Scientist: The surface our antibody Fv is meant to cover is a patch of strands, loops and helix on the allene oxide cyclase barrel-like domain-containing protein from Mycolicibacterium phocaicum.

The target sequence is: MSTTPGRPAWTSGLPGPGDQFIFSGDVFDRQGGTKLGRTAGQCTTLSGNATSGDVSCTETFILDGGQISVQTLADRAAVFSKGETVPMSIVGGSGKYSKARGDGTVQVPPEVPNQTDANFVLNVLTN

The starting Fv is: VH: EVQLVESGGGLVRPGRSLRLSCTVSGFTFRNSFMSWVRQAPGKGLEWISFIRNAFFFGTKEYAASVKGRFTISRDDSKNIAYLQMNSLKTEDTAVYYCTRLSPGFGSSGSTRAMDVWGQGTTVTVSS VL: DIQMTQSPSSLSASVGDRVTITCRTSQDIYSYLAWYQQKPGKAPKLLIFDADNLHTGVPSRFSGSGSGTVFTLTISSLQPEDFAAYYCQQGYRKRLTFGQGTRLEIK

Here is the predicted structure of the unmutated complex.
Amino acid sequence: MSTTPGRPAWTSGLPGPGDQFIFSGDVFDRQGGTKLGRTAGQCTTLSGNATSGDVSCTETFILDGGQISVQTLADRAAVFSKGETVPMSIVGGSGKYSKARGDGTVQVPPEVPNQTDANFVLNVLTN
Amino acid sequence: EVQLVESGGGLVRPGRSLRLSCTVSGFTFRNSFMSWVRQAPGKGLEWISFIRNAFFFGTKEYAASVKGRFTISRDDSKNIAYLQMNSLKTEDTAVYYCTRLSPGFGSSGSTRAMDVWGQGTTVTVSS
Amino acid sequence: DIQMTQSPSSLSASVGDRVTITCRTSQDIYSYLAWYQQKPGKAPKLLIFDADNLHTGVPSRFSGSGSGTVFTLTISSLQPEDFAAYYCQQGYRKRLTFGQGTRLEIK
């Protein structure tokens, strides 16, 4: 059996595989607009170093009448450094969104101080 | 106990350089965003710079008044934030405060405000 | 950069008074505004974040309100320890800015 000891001390604070960013907040129709619900999720670094690597993110939106869940695999720099719009998948829902399908995008605006606010476009198919 | 302790202030002639240090204890420094704010004698507060954590690539922002002359940096292995001040001018004379801008990942607290402040270190630039 | 203008620049009040300080911004910052208190010779301390959330340990006589471009800090019944300078700060854009400050003096 090969066991990996707990990850060694940070290499100069650089993120590595398994490092996680956990977030929660409110959902608005636009930044500072009308509250639509709540959200929470996580991003996990899968590969890379200070300048590169992949990130896997999941997020669930708690909205009036149900939930919608999304996920993406993206370049960490594209999302969290360059502020690029990246695709994401609608992987399901609950309540009135129980048959939710579709795709969407996420963009983390580079102009905000904490880079935890994000713009989502979700193309939800329900049938 | 959460503490930020600034050091490295002093009297310096115009055109010279100083490096300020901010030693951090009592919280997970590597997850935080760190910031510098100054206050000239008898004047108000002026934000100078902040630096993000490694998940956000250690990206940095500067006030227009210091961009190109000042450099913020951090050493996560030592829990120290730095402000390198080059080409100092008499109008840079101020008390310099180290601040915490982000309380860390997953926090519901504000990441757009400075919730912890050091006691400040005085920089005097005069001929 | 987003300009922040506080009014009044200074005011005098008595212990027990209700005081309101206004912060106006040059553009919409939604609710991303913080208020700080600074006593002479001391570092500032955070009072209010996100326009109306009281920071831990701040007395309930302090409150904040507003959104968009106009924000207020209210002290419902002044105490002797409340005579200080007060600053607003926007956290909407990455180049953070402070208001010029309001000095609250004992009458």
């Amino acid at each position: 059996m090969s066991t990996t000891p707990g990850r060694p001390a940070w290499t100069s604070g650089l993120p590595g595989p398994g490092d996680q960013f956990i977030f929660s907040g409110d959902v608005f129709d636009r930044q500072g607009g009308t509250k639509l619900g709540r959200t929470a999720g996580q991003c996990t670094t899968l590969s890379g170093n200070a300048t590169s690597g992949d990130v896997s993110c999941t997020e669930t939106f708690i909205l009036d009448g149900g939930q919608i869940s999304v996920q993406t695999l993206a370049d960490r720099a594209a999302v969290f450094s360059k502020g690029e719009t990246v695709p994401m998948s609608i992987v399901g829902g609950s309540g009135k969104y129980s048959k939710a399908r579709g795709d969407g995008t996420v963009q983390v605006p580079p102009e905000v101080p904490n880079q935890t606010d994000a713009n989502f476009v979700l193309n939800v198919l329900t049938n | 106990e959460v503490q930020l302790v600034e050091s490295g202030g002093g009297l310096v002639r115009p055109g010279r350089s100083l490096r300020l240090s901010c030693t951090v204890s009592g919280f997970t420094f590597r997850n935080s965003f760190m910031s510098w704010v100054r206050q000239a004698p008898g004047k108000g507060l002026e934000w100078i710079s902040f630096i993000r954590n490694a998940f956000f690539f250690g990206t940095k922002e500067y006030a227009a008044s210091v961009k190109g002359r000042f450099t913020i940096s951090r050493d996560d292995s030592k829990n120290i934030a730095y402000l390198q001040m080059n080409s100092l001018k008499t109008e840079d004379t101020a008390v310099y405060y180290c601040t915490r801008l982000s309380p860390g990942f997953g926090s519901s607290g504000s990441t757009r405000a400075m919730d912890v402040w050091g006691q400040g270190t005085t920089v005097t630039v005069s001929s | 950069d987003i300009q922040m203008t506080q009014s009044p620049s200074s005011l005098s009040a008595s212990v027990g008074d209700r005081v309101t300080i206004t912060c106006r911004t040059s553009q919409d910052i939604y609710s991303y505004l913080a208020w700080y208190q600074q006593k002479p010779g001391k570092a500032p301390k955070l009072l209010i974040f996100d326009a109306d959330n009281l920071h831990t340990g701040v007395p309930s006589r302090f409150s904040g309100s507003g959104s968009g471009t106009v924000f207020t800090l209210t002290i419902s019944s002044l105490q002797p320890e409340d005579f200080a300078a007060y600053y607003c700060q926007q956290g909407y854009r990455k180049r953070l800015t402070f208001g010029q400050g309001t000095r609250l003096e004992i009458k």

Colleague: Every structure and outcome here is computed, with no binding measured. Numbering is sequential along each chain; binder residues carry VH or VL, and all others are the target's. The starting design, our first parent, has no reliably predicted pose.

Scientist: What does VH Phe55Asp + VL Tyr32Glu + VL Tyr92Ser do?

Colleague: It ranks worse. Three aromatic loop residues become acidic or small, but neither design docks convincingly, so contacts cannot explain the drop.

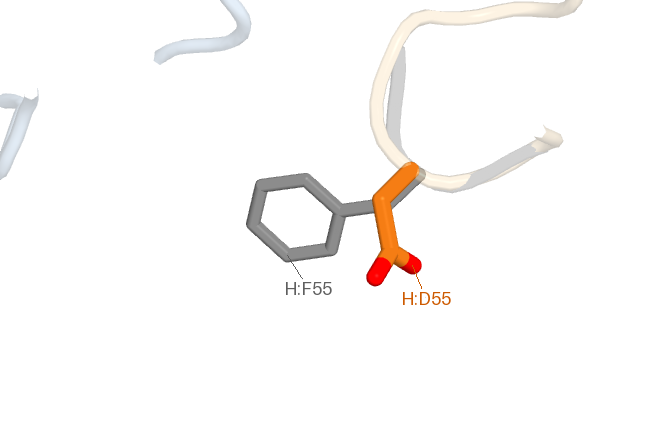
The VH Phe55Asp site, with the old binder overlaid on the new pose and no target residue near enough to draw; close-ups show old side chains gray, new ones orange and target residues blue. Throughout, dashed lines are the polar contacts of just the one model drawn; the text goes by what most predictions agree on, which may be fewer bonds.

Scientist: And VH Phe57Leu + VH Arg112Leu + VL Tyr32Arg?

Colleague: Predicted binding is stronger, and this becomes the parent. A credible pose emerges: VH Leu57 rests against Thr51, Arg76 and Ala77, VH Leu112 against Pro113 and Asn114, and VL Arg32 forms a salt bridge with Asp117. Nonpolar packing and charge pairing both plausibly help, though their shares are unknown.

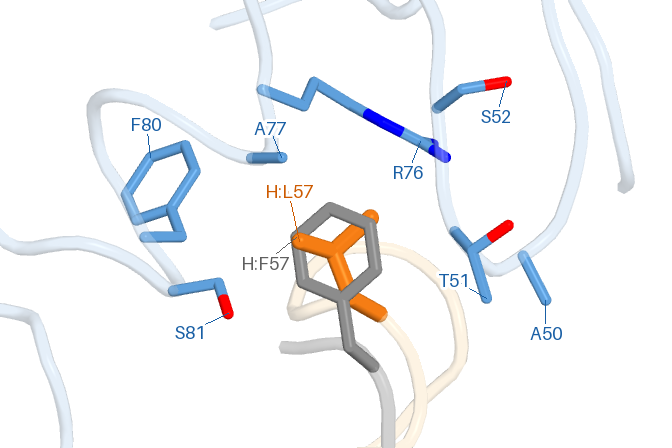
VH Phe57Leu with target Thr51, Arg76, Ala77 and neighbors.

Scientist: How about VH Phe55Gly + VH Phe105Leu + VH Leu112Tyr?

Colleague: It ranks far worse, and the pose becomes uncertain. In the parent, VH Phe55 nestles among Phe21, Cys43, Val55 and Phe80, while VH Phe105 meets Pro8 and Ala9. Glycine would leave that first, hydrophobic pocket empty, a likely cost, though the other replacements may contribute.

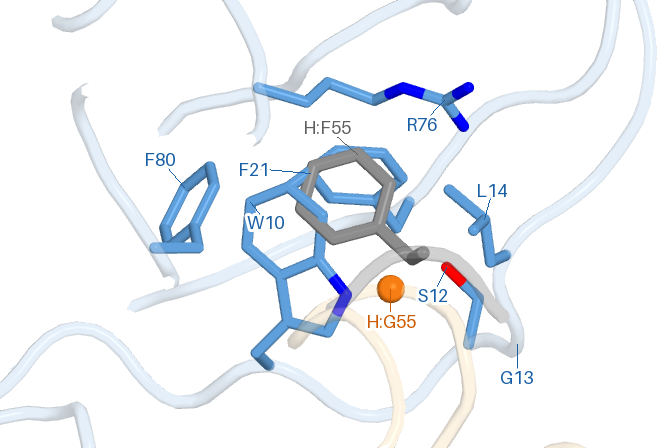
VH Phe55Gly with target residues including Trp10, Phe21 and Phe80.

Scientist: What about VH Phe55Pro + VH Pro103Met + VH Leu112Ile?

Colleague: This is a much poorer predicted binder, also without a dependable pose. Proline lacks phenylalanine's reach and constrains the backbone, while isoleucine could fit Pro113 and Asn114 differently. VH Pro103 has no persistent contact to lose, but may shape its loop.

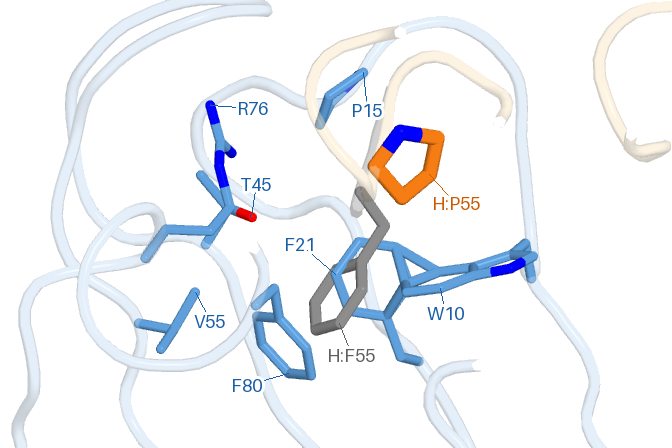
VH Phe55Pro with target residues including Phe21, Val55 and Phe80.

Scientist: And VH Phe56Lys alone?

Colleague: Predicted binding is essentially unchanged, so the parent stays. Lysine keeps the ring's contacts with Phe21, Phe80 and Gln115 and adds hydrogen bonds to the backbone of Asn114 and Gln115. Its long carbon stem apparently substitutes for the ring, and the bonds may just repay the cost of partly burying a charge.

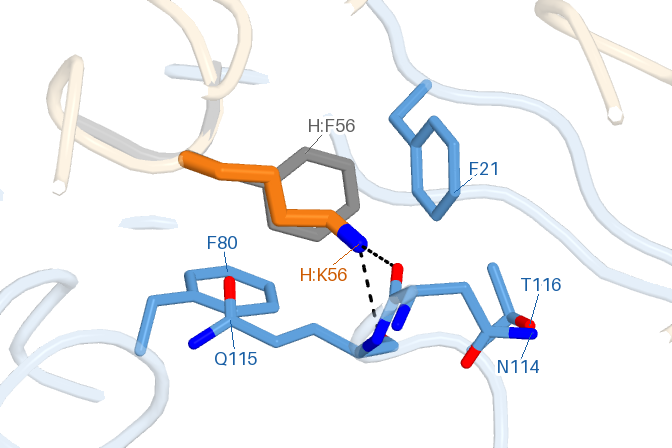
VH Phe56Lys with target Phe21, Phe80 and Asn114 through Thr116.

Scientist: What comes of VH Phe33Tyr + VH Asn53Ile + VH Phe105Ser?

Colleague: Predicted binding is much stronger, and all three carry forward. VH Tyr33 keeps the ring against Asn114 and adds a hydrogen bond to it. VH Ile53 reaches Phe21, where asparagine made no lasting contact, and VH Ser105 gives up Pro8 and Ala9. Nearby, VH Phe55 trades Val55 for Asp19, Gln20 and a backbone hydrogen bond to Arg76, while VH Ser110 loses its bond to Asn114. The added hydroxyl and hydrophobic contact look helpful, but neither is tested alone.

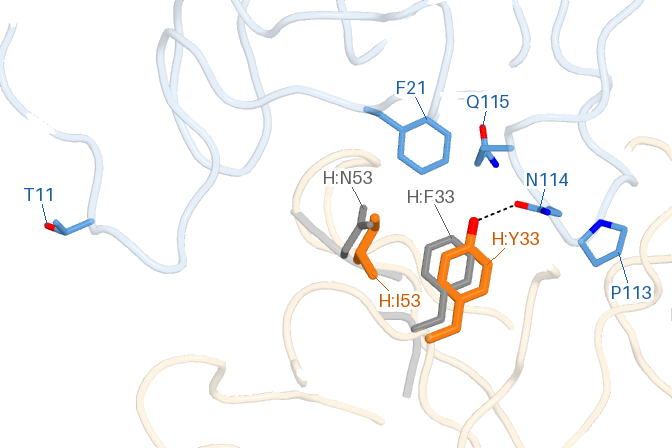
VH Phe33Tyr and VH Asn53Ile with target Phe21, Asn114 and neighbors.

Scientist: How does VH Gly106Asn + VL Tyr30Thr + VL Tyr92Thr fare?

Colleague: It ranks far worse. VH Asn106 gains a backbone hydrogen bond with Ser24, but both VL tyrosines had packed against Gln31. Now VL Thr30 keeps only Gly32, and VL Thr92 merely grazes the target. Threonine is probably too short to cover this loop.

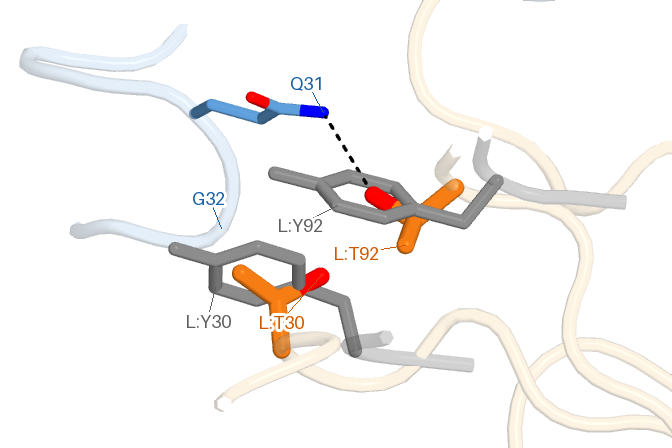
VL Tyr92Thr and VL Tyr30Thr with target Gln31 and Gly32.

Scientist: And VH Phe50Leu + VH Leu112Glu + VL Tyr92Arg?

Colleague: It ranks about level, and the parent is kept. VH Leu50 loses the ring's contact with Pro113, which VL Leu96 now touches. VH Glu112 preserves leucine's packing and hydrogen-bonds to Asn114. VL Arg92 hydrogen-bonds to Gln31 and pairs with Glu111, and VH Arg30 bonds to the Gly13 backbone. Polar gains may offset the lost ring.

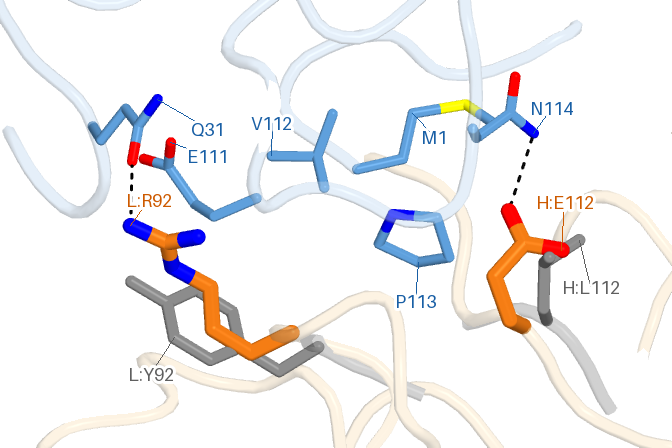
VL Tyr92Arg and VH Leu112Glu with target Gln31, Glu111, Asn114 and neighbors.

Scientist: What of VH Gly106Val + VH Ser108Asn + VL Tyr30Phe?

Colleague: Predicted binding hardly moves, so nothing is adopted. VH Val106 only skims the surface, like glycine. VH Asn108 gets closer than serine, meeting Gly25 and hydrogen-bonding to the Asp26 backbone, without evident benefit. VL Phe30 still covers Gln31 and Gly32, suggesting the hydroxyl there is dispensable.

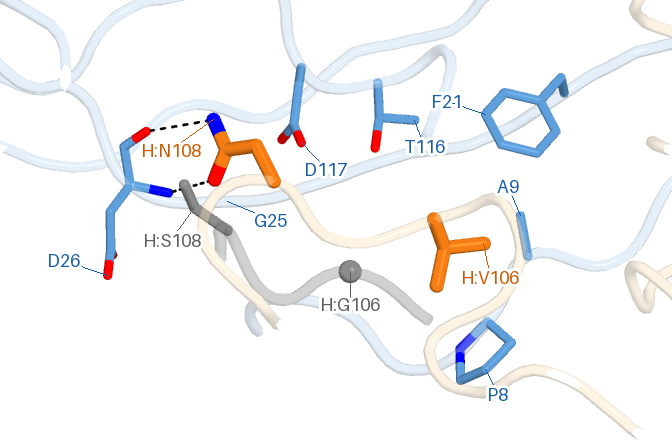
VH Ser108Asn and VH Gly106Val with target Gly25, Asp26 and neighbors.

Scientist: What happens with VH Arg52Asp + VH Leu57Trp + VH Leu112Tyr?

Colleague: Predicted binding is weaker. The short aspartate loses arginine's hydrogen bonds to the backbone of Val112 and Pro113. VH Trp57 spreads over Pro15, Ala50, Ala77, Phe80 and Ser81, while VH Tyr112 keeps Asn114 but leaves Pro113. The pose shifts, and VH Tyr33 loses its bond to Asn114. The new contacts seem not to repay the looser hold on that loop.

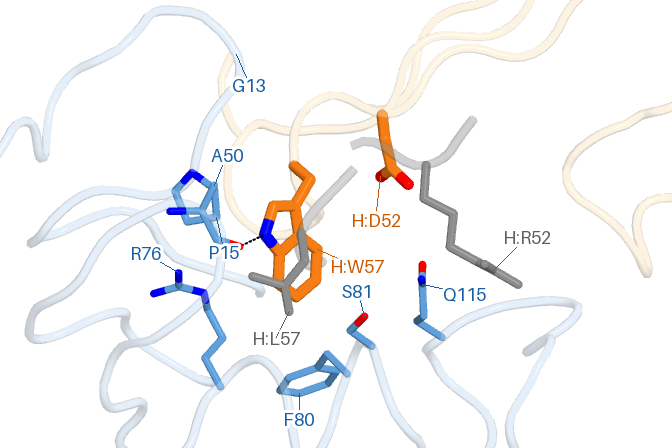
VH Leu57Trp and VH Arg52Asp with target Pro15, Ala50, Phe80, Gln115 and neighbors.

Scientist: And VH Gly104Leu by itself?

Colleague: It is a better predicted binder and becomes the parent. Neither glycine nor leucine touches the target consistently, yet VH Pro103 now meets Asn114 and VL Lys94 meets Pro113. The effect looks indirect: replacing flexible glycine may settle CDR-H3 into a more suitable shape.

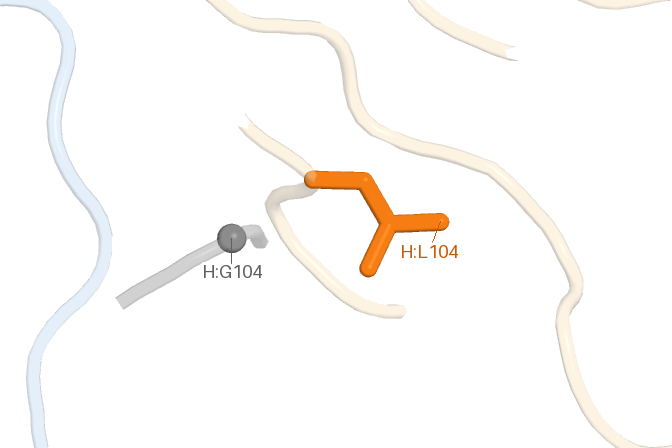
The VH Gly104Leu site, with the old binder overlaid on the new pose and no target residue near enough to draw.

Scientist: How about VH Leu57Gln + VL Arg93Asn + VL Lys94Tyr?

Colleague: It ranks far worse, with no trustworthy pose. Polar glutamine replaces the leucine lying on Thr51, Arg76 and Ala77. Both VL residues had packed against Glu111, with VL Lys94 also making a backbone hydrogen bond to it. Removing two positive charges beside that acid may add to the damage.

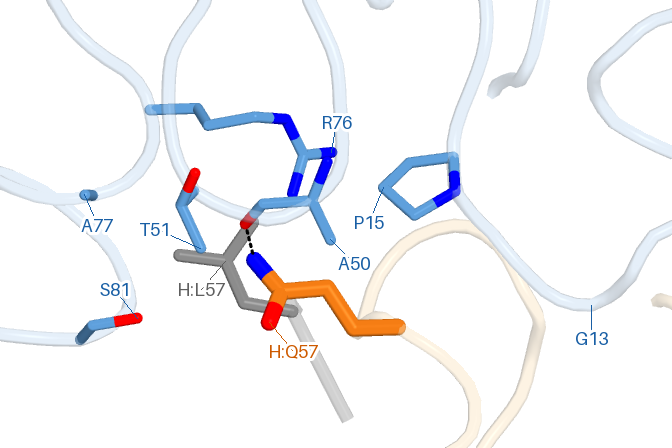
VH Leu57Gln with target Thr51, Arg76, Ala77 and neighbors.

Scientist: And VH Arg30Ile + VH Phe55Tyr + VL Tyr92Phe?

Colleague: Predicted binding is much weaker. VH Ile30 loses arginine's hydrogen bond to the Gly13 backbone, and VL Phe92 only brushes Gln31. VH Tyr55 gains hydrogen bonds to Cys43 and Thr45 but leaves Thr11 and Val55. Its hydroxyl may reseat the ring unfavorably, though the other losses could matter as much.

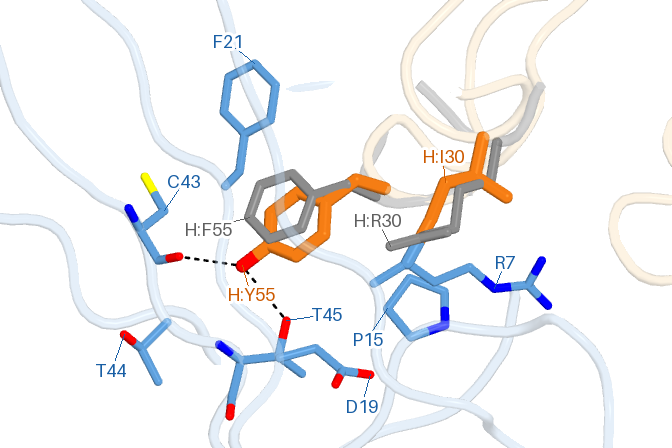
VH Phe55Tyr and VH Arg30Ile with target Phe21, Cys43, Thr45 and neighbors.

Scientist: What does VH Tyr33Asn + VH Arg52Phe + VL Leu96Met give?

Colleague: A far poorer predicted binder, whose placement is unresolved. In the parent, VH Tyr33 and VH Arg52 hydrogen-bond along Val112 to Gln115. Asparagine is much shorter than tyrosine, and phenylalanine's ring cannot supply such bonds, which probably outweighs any change at VL Leu96, only just touching Pro113.

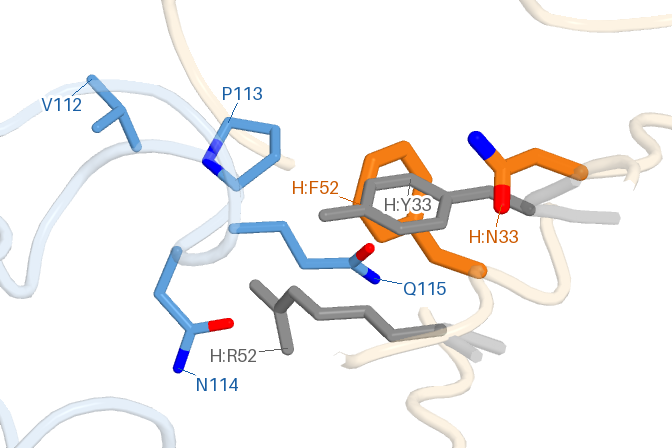
VH Arg52Phe and VH Tyr33Asn with target Val112 through Gln115.

Scientist: And VH Phe55Tyr + VL Tyr30Phe + VL Arg93Asn?

Colleague: It ranks worse. VH Tyr55 again bonds to Cys43 and Thr45 while leaving Thr11 and Val55; VH Ile53 also slips off Phe21, and VH Pro103 off Asn114. VL Phe30 keeps its contacts, but VL Asn93 scarcely reaches Glu111. Extra hydrogen bonds apparently fail to compensate for lost packing.

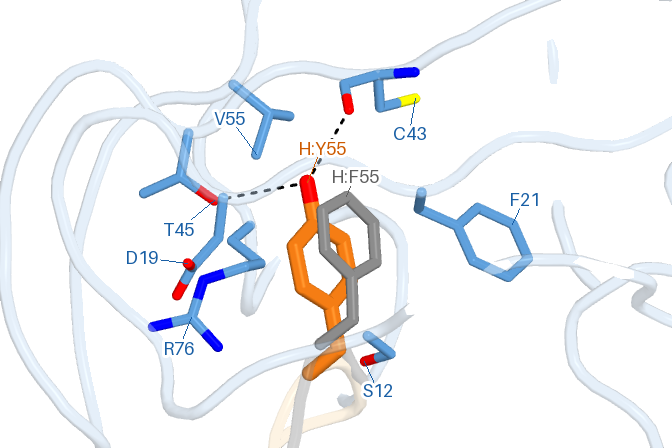
VH Phe55Tyr with target Phe21, Cys43, Thr45, Val55 and neighbors.

Scientist: What about VH Leu57Tyr + VH Thr59Arg + VL Arg32Lys?

Colleague: Predicted binding is far weaker. VL Lys32 preserves the Asp117 salt bridge. VH Tyr57 hydrogen-bonds to Arg76 but leaves Thr51 and Ala77, and VH Arg59, unlike the marginal threonine, bonds to the Phe80 backbone and Gln115. The pose shifts, separating VH Tyr33 from Asn114 and breaking VH Arg52's bond to Val112. The added bulk may push the binder out of register.

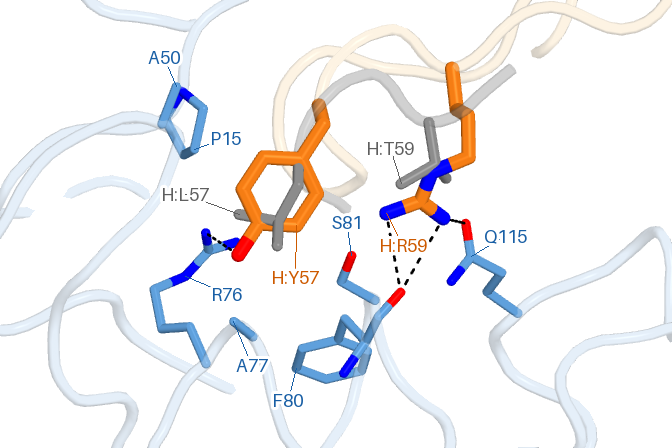
VH Leu57Tyr and VH Thr59Arg with target Arg76, Phe80, Gln115 and neighbors.

Scientist: And VH Asn31Ser + VH Phe56Leu + VL Lys94Phe?

Colleague: It ranks much worse. VH Ser31 loses asparagine's packing with Trp10 and Thr11 and its hydrogen bonds to Thr11. VH Leu56 retains only Phe80, perhaps lacking the reach of phenylalanine or lysine. VL Phe94 keeps Pro113 but loses Glu111, and VH Tyr33 comes away from Asn114 and Gln115. With losses so scattered, no single replacement can be blamed.

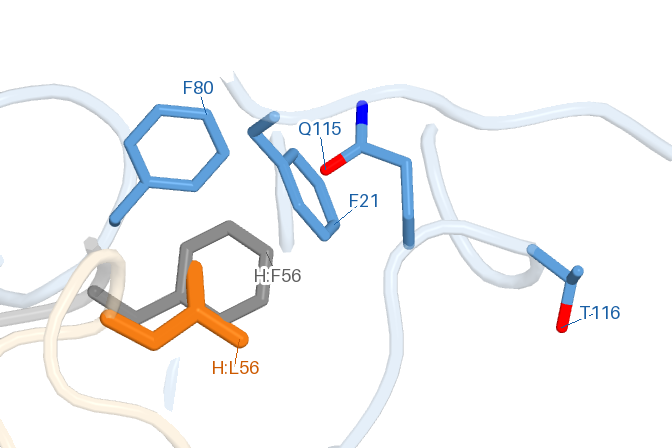
VH Phe56Leu with target Phe21, Phe80, Gln115 and Thr116.

Scientist: Which design comes out best overall?

Colleague: The parent carrying VH Phe33Tyr + VH Asn53Ile + VH Phe57Leu + VH Gly104Leu + VH Phe105Ser + VH Arg112Leu + VL Tyr32Arg. It ranks far better than the start, with a confidently predicted interface.

Its sequence is: VH: EVQLVESGGGLVRPGRSLRLSCTVSGFTFRNSYMSWVRQAPGKGLEWISFIRIAFFLGTKEYAASVKGRFTISRDDSKNIAYLQMNSLKTEDTAVYYCTRLSPLSGSSGSTLAMDVWGQGTTVTVSS VL: DIQMTQSPSSLSASVGDRVTITCRTSQDIYSRLAWYQQKPGKAPKLLIFDADNLHTGVPSRFSGSGSGTVFTLTISSLQPEDFAAYYCQQGYRKRLTFGQGTRLEIK

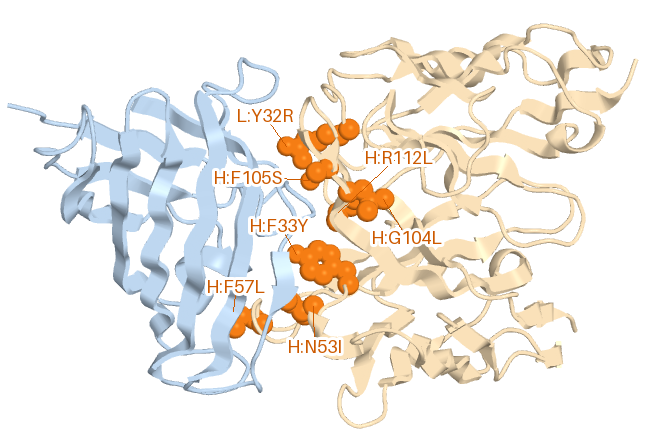
The whole final complex, target pale blue and binder pale orange, with side chains that differ from the start as orange spheres.

Scientist: So what does this target want from a binder?

Colleague: The predictions favor a hydrophobic CDR-H2: VH Phe55 among Phe21, Cys43, Val55 and Phe80, VH Ile53 and a far-reaching side chain at VH 56 against Phe21, and a moderately sized VH Leu57 by the helix. They also favor hydrogen bonds from VH Tyr33 and VH Arg52 along Val112 to Gln115, supported by packing from VH Leu112 and by leucine rather than glycine at VH 104.

Around the edges, the modelled preference is for VH Arg30 and VH Asn31 near Gly13 and Thr11, a ring at VL 30 and tyrosine or arginine at VL 92 beside Gln31, and positive side chains at VL 32, 93 and 94 facing Asp117 and Glu111. Although most replacements are judged in groups, the predictions argue against shrinking or hydroxylating VH Phe55, enlarging VH Leu57, or gaining hydrogen bonds at the expense of the hold on the Asn114 loop.